The target is a KTSC domain-containing protein from Solirubrobacter.

Target sequence: MTTSTTSTRELAHRRNDGLDIRLLWDAETDRVRVALHDAKTGEGFEVEVGPGERALDVFHHPFAYAAFRDAARKRSREYAGAA

Starting antibody Fv, with each chain numbered sequentially: VH: EVQLQESGPSLVKPSQTLSLTCSVTGDSITSDAWSWIRKFPGNKLEYMGYINTGGRTLYHPSLKSRISITRDTSKNQYYLQLNSVTTEDTATYYCARGDLDYWGQGTSVTVSS VL: DIVLTQSPATLSVTPGDSVSLSCRASQSGIMVLHWYQQKSHESPRLLIKYTSTLQSGIPSRFSGSGSGTDFTLSINSVETEDFGMYFCQQESISSITFGGGTKLEIK

A model of the two together, with the target as the first chain:
């Protein structure tokens, strides 16, 4: 989905080892995501904060959520809101 | 200071469920995420999964069908259950805070007939 | 999954020597790398996060560096308390994995 950034607010930001990690809130959709940008390569990824997930947990563990969520995301789609 | 201590059986038979407890002191288990890691014979470490501050879990894909991590906030404890164990599950099991900055002592578990 | 290869498997040194321990990732990409020490009969101890950030309480003789697929833990003037196992650990969008370890032992 291509989204406008004019409604996006940064709620938190941290930087480690050339990685910029931001907690972003889209005021129009009320969605929260964590965006990671690697200044060394120009690459990045994003992880949405899903139902039942706490934003700060995702913000502090973006790799774990990215790496393990493929299985969790499929399960969430099938069972809506299940832990 | 945060301290973690594993407890549970040291011997489990194949096909049974391995159940371990991590008792946490010096921190509330609802204020951070908490992990289980195991170390196989030969020094191979495996990150098994964790439970987050809200009680939701994330599991290593290879273990997803067999693992359950739960907690009891009133006892400040969290738990590992690993179903249908085989001898390949023989390892030292560690509990650890989510940033892996505090670890328990580890508990040795042998899966054998 | 990203495989981390640590070399050498065993490193025999005399106290006072300066050493470097290697951790090499099987593929490049966005990842972060951490280092742990595990002495005999102890649990792992976090030394360094994010390649080079020394953790509180860890002696300044420990340092980390690296990028891409090649990472190094350096110990300047090894002390007798430093002998034990050293593990690297990565987090990436594909996996969270540990290296096989390097044993640092007295010569």
């Amino acid at each position: 989905m291509t989204t406008s950034t004019t409604s996006t607010r940064e709620l938190a930001h941290r930087r480690n080892d050339g990685l910029d990690i931001r907690l972003l809130w889209d005021a129009e959709t009320d969605r929260v995501r964590v965006a990671l940008h690697d200044a060394k390569t120009g690459e990045g990824f994003e992880v949405e904060v899903g139902p039942g997930e706490r934003a700060l947990d995702v913000f502090h563990h973006p790799f774990a959520y990215a790496a393990f969520r493929d299985a969790a995301r499929k399960r969430s789609r099938e069972y809506a809101g299940a832990a | 200071e945060v301290q973690l201590q594993e407890s549970g059986p040291s011997l489990v038979k194949p096909s049974q469920t391995l159940s371990l407890t991590c008792s946490v002191t010096g921190d509330s288990i609802t204020s951070d995420a908490w992990s289980w890691i195991r170390k196989f014979p030969g020094n191979k470490l495996e990150y098994m999964g964790y439970i987050n501050t809200g009680g939701r879990t994330l599991y290593h894909p290879s273990l997803k069908s067999r693992i359950s991590i739960t907690r009891d906030t009133s006892k400040n404890q969290y738990y590992l259950q690993l179903n249908s164990v085989t001898t390949e599950d023989t390892a030292t099991y560690y509990c650890a805070r989510g940033d892996l900055d505090y670890w328990g002592q580890g508990t040795s578990v042998t899966v054998s007939s | 999954d990203i495989v981390l290869t640590q070399s050498p498997a065993t490193l025999s040194v005399t106290p006072g020597d300066s050493v470097s321990l290697s951790c090499r990732a099987s593929q490049s990409g966005i990842m972060v790398l951490h280092w742990y020490q595990q002495k005999s009969h102890e649990s792992p101890r976090l030394l360094i996060k994010y390649t080079s950030t020394l953790q509180s309480g860890i002696p300044s003789r420990f340092s980390g560096s690296g990028s891409g697929t090649d990472f190094t833990l350096s110990i300047n003037s090894v002390e007798t308390e430093d002998f034990g196992m050293y593990f690297c650990q990565q987090e990436s969008i594909s996996s969270i994995t540990f290296g096989g370890g390097t044993k640092l032992e007295i010569k």

Every structure and outcome described here is a computed prediction, and none has been confirmed by experiment.

## Trial 1: Light 91 and 95

Mutating light Glu91 to Gly and light Ser95 to Lys, both in CDR-L3, is predicted to impair binding severely. In the starting design, Glu91 packs against target Phe63, while Ser95 only grazes target Ala67. The variant cannot be placed reliably on the target. Glycine removes a packing surface and lysine adds bulk and charge, so either could be responsible. The starting design remains the template, the best design so far.

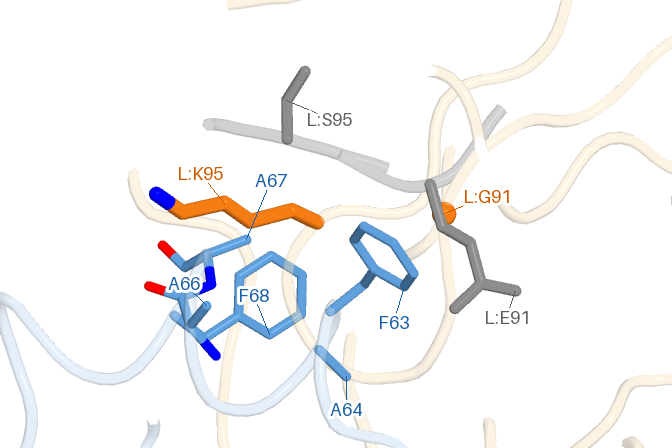
Light Glu91 to Gly and Ser95 to Lys, overlaid on the earlier pose near target Phe63 and Ala67, with old side chains gray, new ones orange and target residues blue. Throughout, dashed lines are the polar contacts of just the one model drawn; some don't hold up in repeat predictions, and the text doesn't count them.

## Trial 2: Heavy 58

The grip of the heavy Leu58 to Val variant is predicted to loosen. From CDR-H2, leucine lies against Tyr65 and Phe68 on a helical stretch of the target. Valine is one carbon shorter and may reach these rings less well in this template, although no dependable pose emerges to show it. Leucine stays.

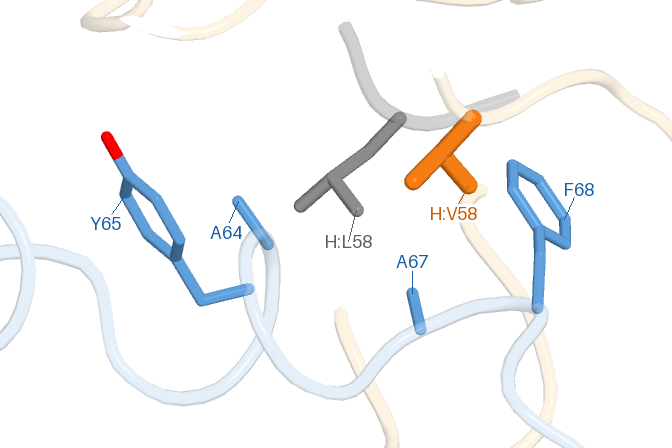
Heavy Leu58 to Val, with target Tyr65 and Phe68.

## Trial 3: Light 91 and 95

If light Glu91 to Phe and light Ser95 to Met are tested together, the variant should come out behind the template. An aromatic ring might seem a natural partner for target Phe63, but this more hydrophobic loop yields no trustworthy pose. The two effects cannot be separated, and neither mutation is kept.

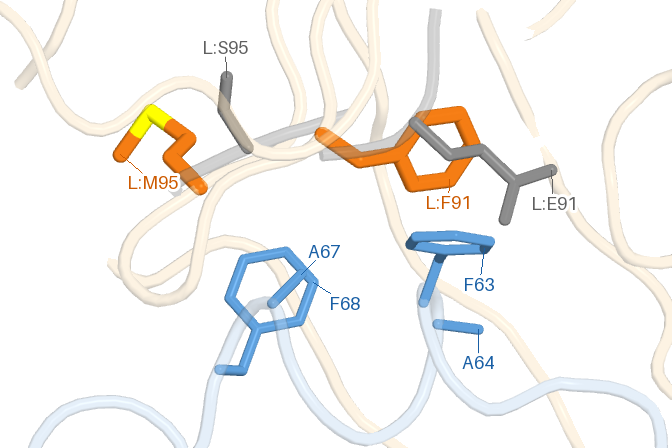
Light Glu91 to Phe and Ser95 to Met, with target Phe63 and Ala67.

## Trial 4: Heavy 98

With heavy Gly98 mutated to Tyr, predicted affinity increases. This CDR-H3 glycine scarcely reaches target His61, whereas tyrosine packs against both His61 and Ala64. The ring probably fills space left open beside the small target alanine. The variant becomes the template.

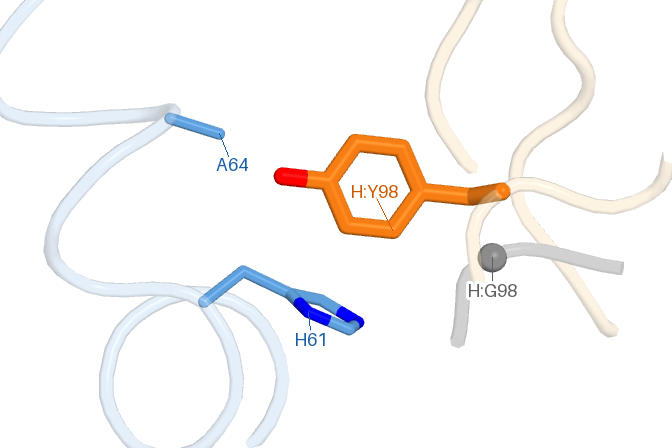
Heavy Gly98 to Tyr, with target His61 and Ala64.

## Trial 5: Light 30

When light Ile30 is mutated to Val, modeled binding gets much worse. This CDR-L1 isoleucine nestles between target Phe63 and the strand residues Leu36, Glu43, Gly44 and Phe45. With valine, the complex has no reliable pose. Such sensitivity to one lost carbon suggests a closely fitted anchor, and isoleucine is retained.

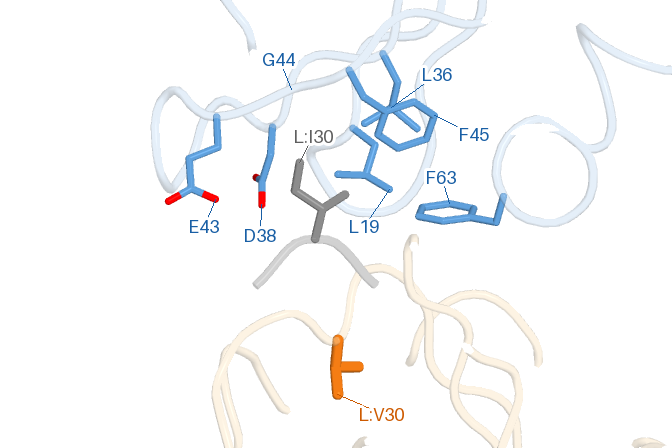
Light Ile30 to Val, overlaid on the earlier pose among target Leu36, Gly44, Phe45 and Phe63.

## Trial 6: Heavy 98

The expectation for heavy Tyr98 to Asn is weaker binding. Asparagine only brushes target His61 and Ala64, where tyrosine packs firmly. Elsewhere, heavy Tyr47 and Pro61 gain contact with target Phe68 as heavy Arg56 loses it. A short polar side chain seems to cover this site too poorly, and tyrosine stays.

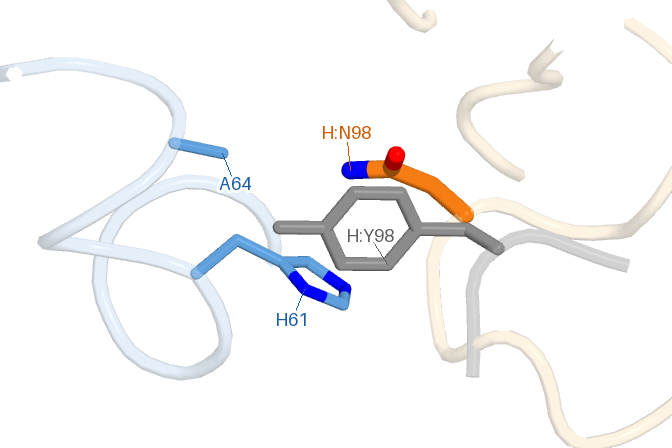
Heavy Tyr98 to Asn, with target His61 and Ala64.

## Trial 7: Heavy 50

Modeling heavy Tyr50 to Trp appears to leave binding essentially unaffected. Tyrosine in CDR-H2 rests on target Ala64, and the larger indole also reaches Tyr65 and Phe68. The backbone of heavy Thr30 gains a hydrogen bond to target Arg54. These added contacts bring no clear advantage, so the template is unchanged.

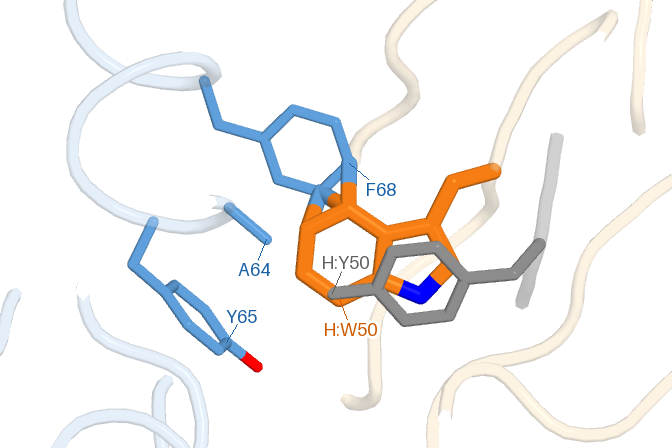
Heavy Tyr50 to Trp, with target Ala64, Tyr65 and Phe68.

## Trial 8: Heavy 99

The heavy Asp99 to Glu variant is predicted to hold the target less tightly. Aspartate in CDR-H3 packs against target His61, and glutamate keeps that contact while adding a hydrogen bond. Heavy Arg56 leaves target Phe68, but heavy Pro61 and light Ile96 meet it. The contacts do not explain the decline, though a longer, more flexible side chain may cost more to hold in place. Aspartate is kept.

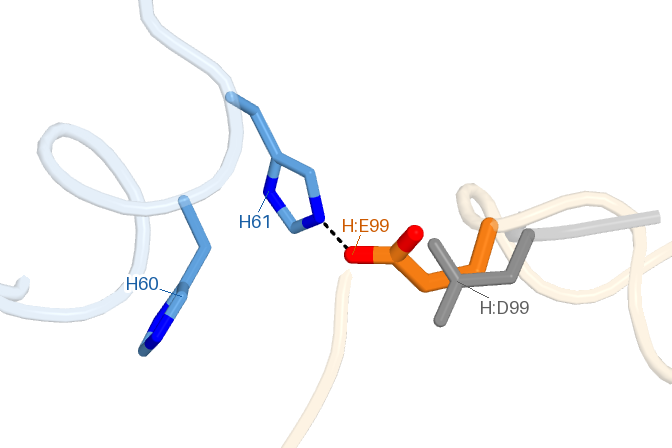
Heavy Asp99 to Glu, with target His60 and His61.

## Trial 9: Heavy 57 and 98

A variant combining heavy Thr57 to Ser with heavy Tyr98 to Leu should come out about level with the template. Serine gives up the marginal contact of Thr57 with target Phe68, while leucine covers target His61 and Ala64 as tyrosine does. Heavy Gly54 also gains a backbone hydrogen bond with target Gly52. Position 98 may need nonpolar bulk more than an aromatic ring, although the second mutation clouds that inference. Neither is carried forward.

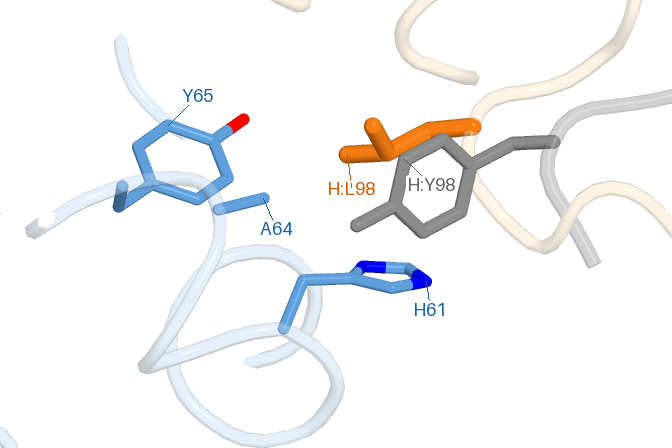
Heavy Tyr98 to Leu, with target His61, Ala64 and Tyr65.

## Trial 10: Heavy 56

After mutation of heavy Arg56 to Gly, affinity will probably stay about the same. The CDR-H2 arginine lies against target Phe68, which glycine hardly reaches. Since both the long side chain and its charge can go at little cost, this contact seems to contribute little. The template keeps arginine.

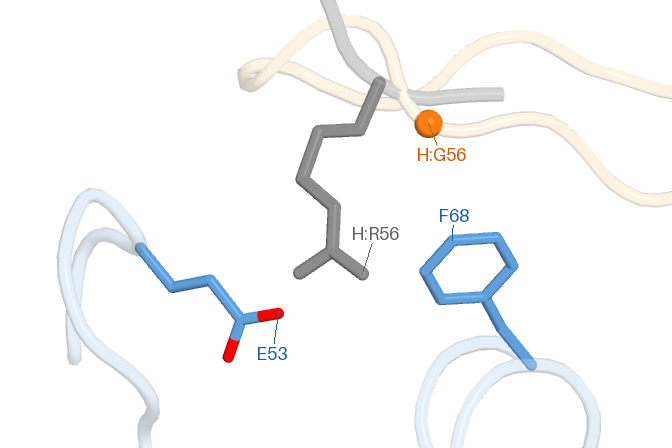
Heavy Arg56 to Gly, with target Glu53 and Phe68.

## Trial 11: Heavy 33

For heavy Ala33 to Pro, computed binding gets much better. Alanine in CDR-H1 makes no lasting contact, but the proline ring packs against target His61 and Tyr65. Heavy Asn52 gains a hydrogen bond to the backbone of target Ala64, and light Val32 meets target Leu19, while heavy Leu58 slips off target Phe68. Proline plausibly supplies a compact nonpolar surface and stiffens the loop at once. This variant is the new template.

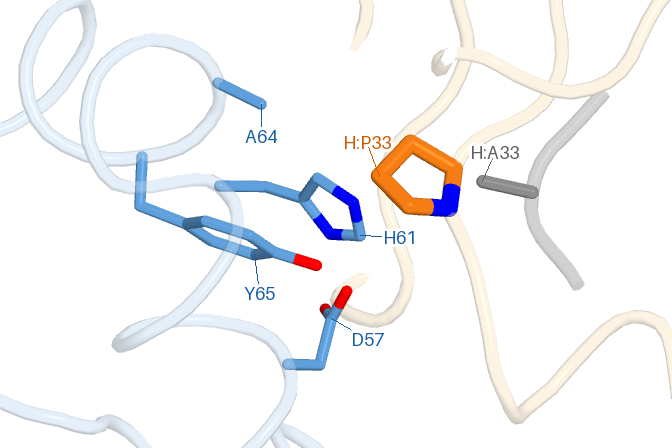
Heavy Ala33 to Pro, with target His61, Ala64 and Tyr65.

## Trial 12: Heavy 33 and light 29

Heavy Pro33 to Tyr together with light Gly29 to Ser is expected to weaken binding greatly. Tyrosine lies against target Asp57 instead of His61 and Tyr65, and serine loses glycine's faint contact with target Asp38. The pose shifts, pulling heavy Asn52 from target Ala64 and Tyr65. Heavy Arg56 gains a salt bridge to target Glu53 but also approaches the like charge of target Arg69. Tyrosine may be too large for proline's place, though serine could share the blame. Both are discarded.

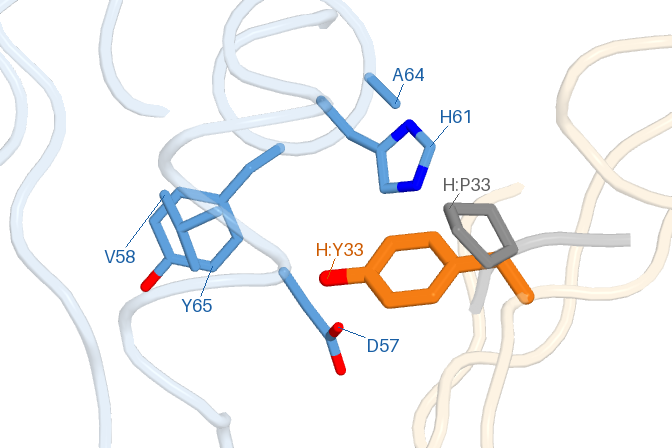
Heavy Pro33 to Tyr, with target Asp57, His61 and Tyr65.

## Trial 13: Heavy 98

In the model, heavy Tyr98 to Trp appears to impair binding severely. Tryptophan still packs on target His61 and Ala64, but hydrogen bonds from heavy Asn52 to target Ala64 and from the heavy Thr53 backbone to target Tyr65 disappear. The wider ring may disturb the seating of CDR-H2. Set beside glycine, asparagine and leucine, this suggests a site that favors bulk up to a limit. Tyrosine stays.

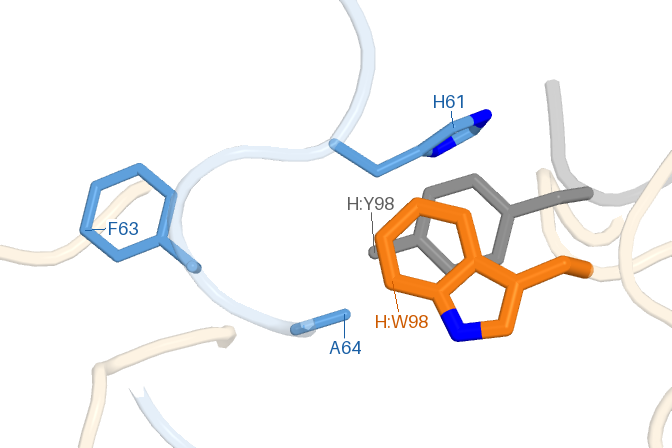
Heavy Tyr98 to Trp, with target His61, Phe63 and Ala64.

## Trial 14: Heavy 56 and 58

With heavy Arg56 to Gly and heavy Leu58 to Val, the predicted grip on the target tightens. Glycine largely releases target Phe68, and valine packs against that ring, which leucine only grazes in this template. The gain comes despite lost contacts, including the heavy Asn52 hydrogen bond to target Ala64.

On earlier templates, glycine alone is neutral and valine alone is unfavorable. Removing arginine may let valine settle onto the ring, or heavy Pro33 may have changed what fits there. Both mutations enter the template.

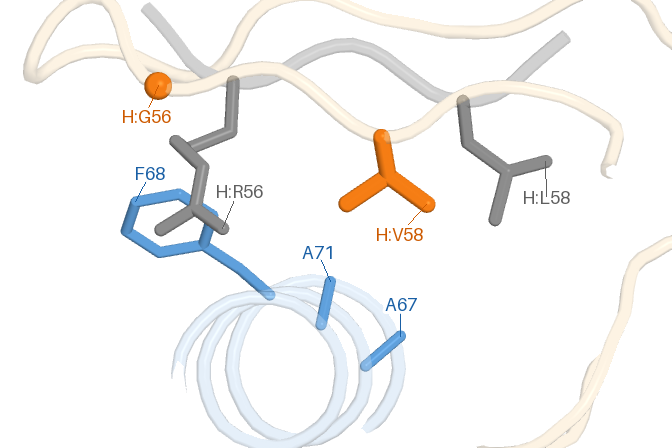
Heavy Arg56 to Gly and Leu58 to Val, with target Ala67, Phe68 and Ala71.

## Trial 15: Heavy 56

If tested, heavy Gly56 to Leu should fall far behind the template. Leucine restores packing against target Phe68, so the contacts offer no explanation. Size alone is an unlikely cause, since arginine is tolerated in earlier templates. With Val58 now on the same ring, a branched neighbor may crowd it, or the loop may need glycine's flexibility. Glycine remains.

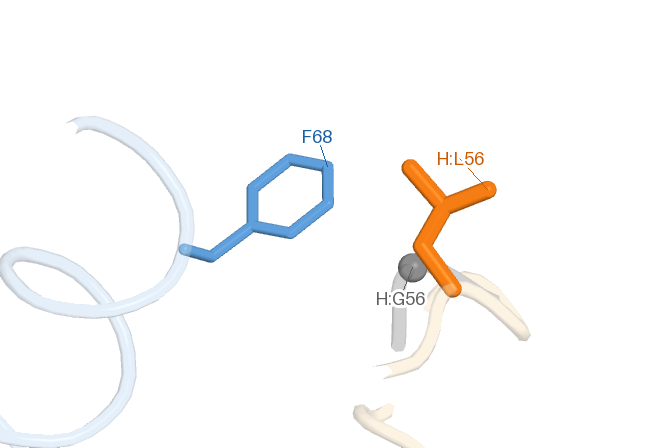
Heavy Gly56 to Leu, with target Phe68.

## Trial 16: Light 30

When light Ile30 to Val is made in the present template, predicted affinity decreases sharply. Valine leaves isoleucine's site among target Glu43, Gly44, Phe45 and Phe63 and merely skims target Asp38, Lys40 and Thr41. As the pose shifts, light Met31 moves against target Leu36 and Asp38, while light Val32 and Ile93 lose target Leu19 and Ala66, respectively. Isoleucine appears to position this whole side of the interface, and it is kept.

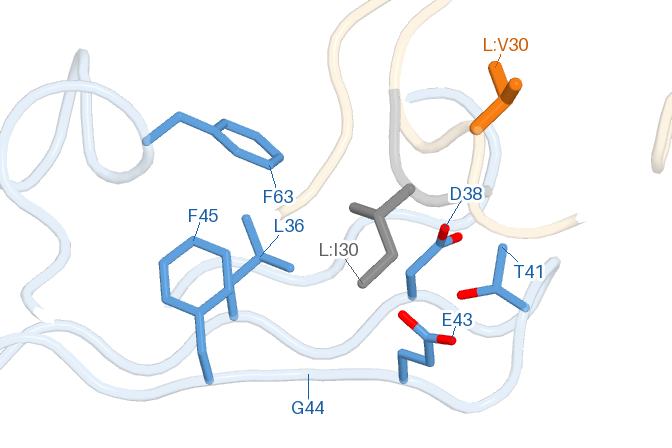
Light Ile30 to Val, with target Asp38, Thr41, Phe45 and Phe63.

## Trial 17: Heavy 53 and light 91

With heavy Thr53 to Ser and light Glu91 to Lys, modeled binding gets much worse. The CDR-H2 threonine packs on target Asp57 and hydrogen bonds to both Asp57 and Tyr65, whereas serine keeps only the backbone bond to Tyr65. Threonine's methyl group may help orient its hydroxyl. Lysine reverses the charge at light 91 and makes little contact with target Phe63, and light Ile30 loses target Phe45. Either mutation could account for the drop, and neither is adopted.

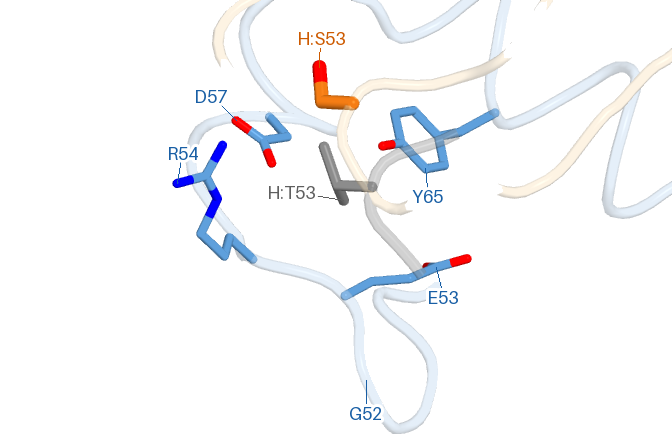
Heavy Thr53 to Ser, with target Asp57 and Tyr65.

## Trial 18: Heavy 50 and light 50

Heavy Tyr50 to Phe combined with light Tyr50 to Phe is expected to weaken binding greatly. Each mutation removes a hydroxyl. Heavy Phe50 packs on target Ala64 and Tyr65 but cannot make tyrosine's hydrogen bond to the Ala64 backbone. Light Phe50, in CDR-L2, still rests on target Asn16, while light Val32 loses target Leu19. The missing bond is a plausible cause, but it is not isolated, and tryptophan is tolerated at heavy 50 in an earlier template. Both tyrosines stay.

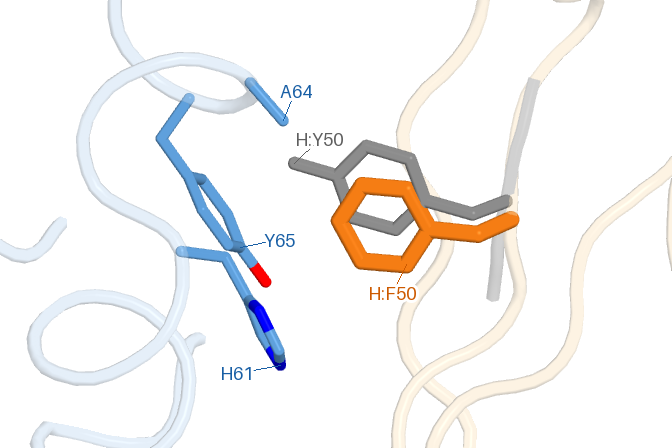
Heavy Tyr50 to Phe, with the old binder overlaid on the new pose near target His61, Ala64 and Tyr65.

## What the predictions favor

The best design is the template from trial 14, carrying heavy Ala33 to Pro, Arg56 to Gly, Leu58 to Val and Gly98 to Tyr with an unchanged light chain. Its interface is modeled with confidence, and it is predicted to bind far better than the starting design.

Final sequence: VH: EVQLQESGPSLVKPSQTLSLTCSVTGDSITSDPWSWIRKFPGNKLEYMGYINTGGGTVYHPSLKSRISITRDTSKNQYYLQLNSVTTEDTATYYCARYDLDYWGQGTSVTVSS VL: DIVLTQSPATLSVTPGDSVSLSCRASQSGIMVLHWYQQKSHESPRLLIKYTSTLQSGIPSRFSGSGSGTDFTLSINSVETEDFGMYFCQQESISSITFGGGTKLEIK

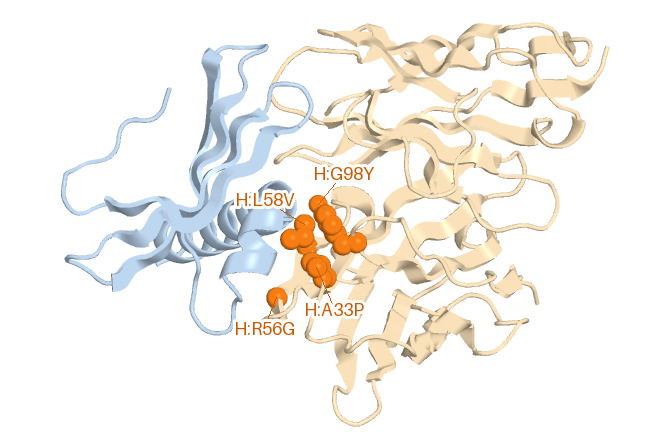
The final complex, with the target pale blue, the binder pale orange and side chains that differ from the start as orange spheres.

The predictions favor closely fitted packing around target His61, Ala64, Tyr65 and Phe68. This means a compact proline at heavy 33, tyrosine or possibly leucine at heavy 98, and valine at heavy 58 paired with glycine at heavy 56. Hydrogen bonds accompany the packing, from heavy Thr53 to target Asp57 and Tyr65, heavy Tyr50 to the target Ala64 backbone, and the short heavy Asp99 to target His61.

On the light chain, they favor the full length of Ile30 between target Phe45 and Phe63, with Val32, Glu91 and Ile93 packing nearby and Tyr50 and Thr51 meeting target Asn16 and Asp17. The case for light Glu91, heavy Thr53 and the two Tyr50 hydroxyls is less certain, because it rests on paired mutations.

The predictions disfavor shortening light Ile30, placing a small polar residue or tryptophan at heavy 98, lengthening heavy Asp99, and putting leucine at heavy 56 alongside Val58. Added contacts alone are a poor guide on this target, where the favored side chains fill their sites while leaving the neighboring loops well seated.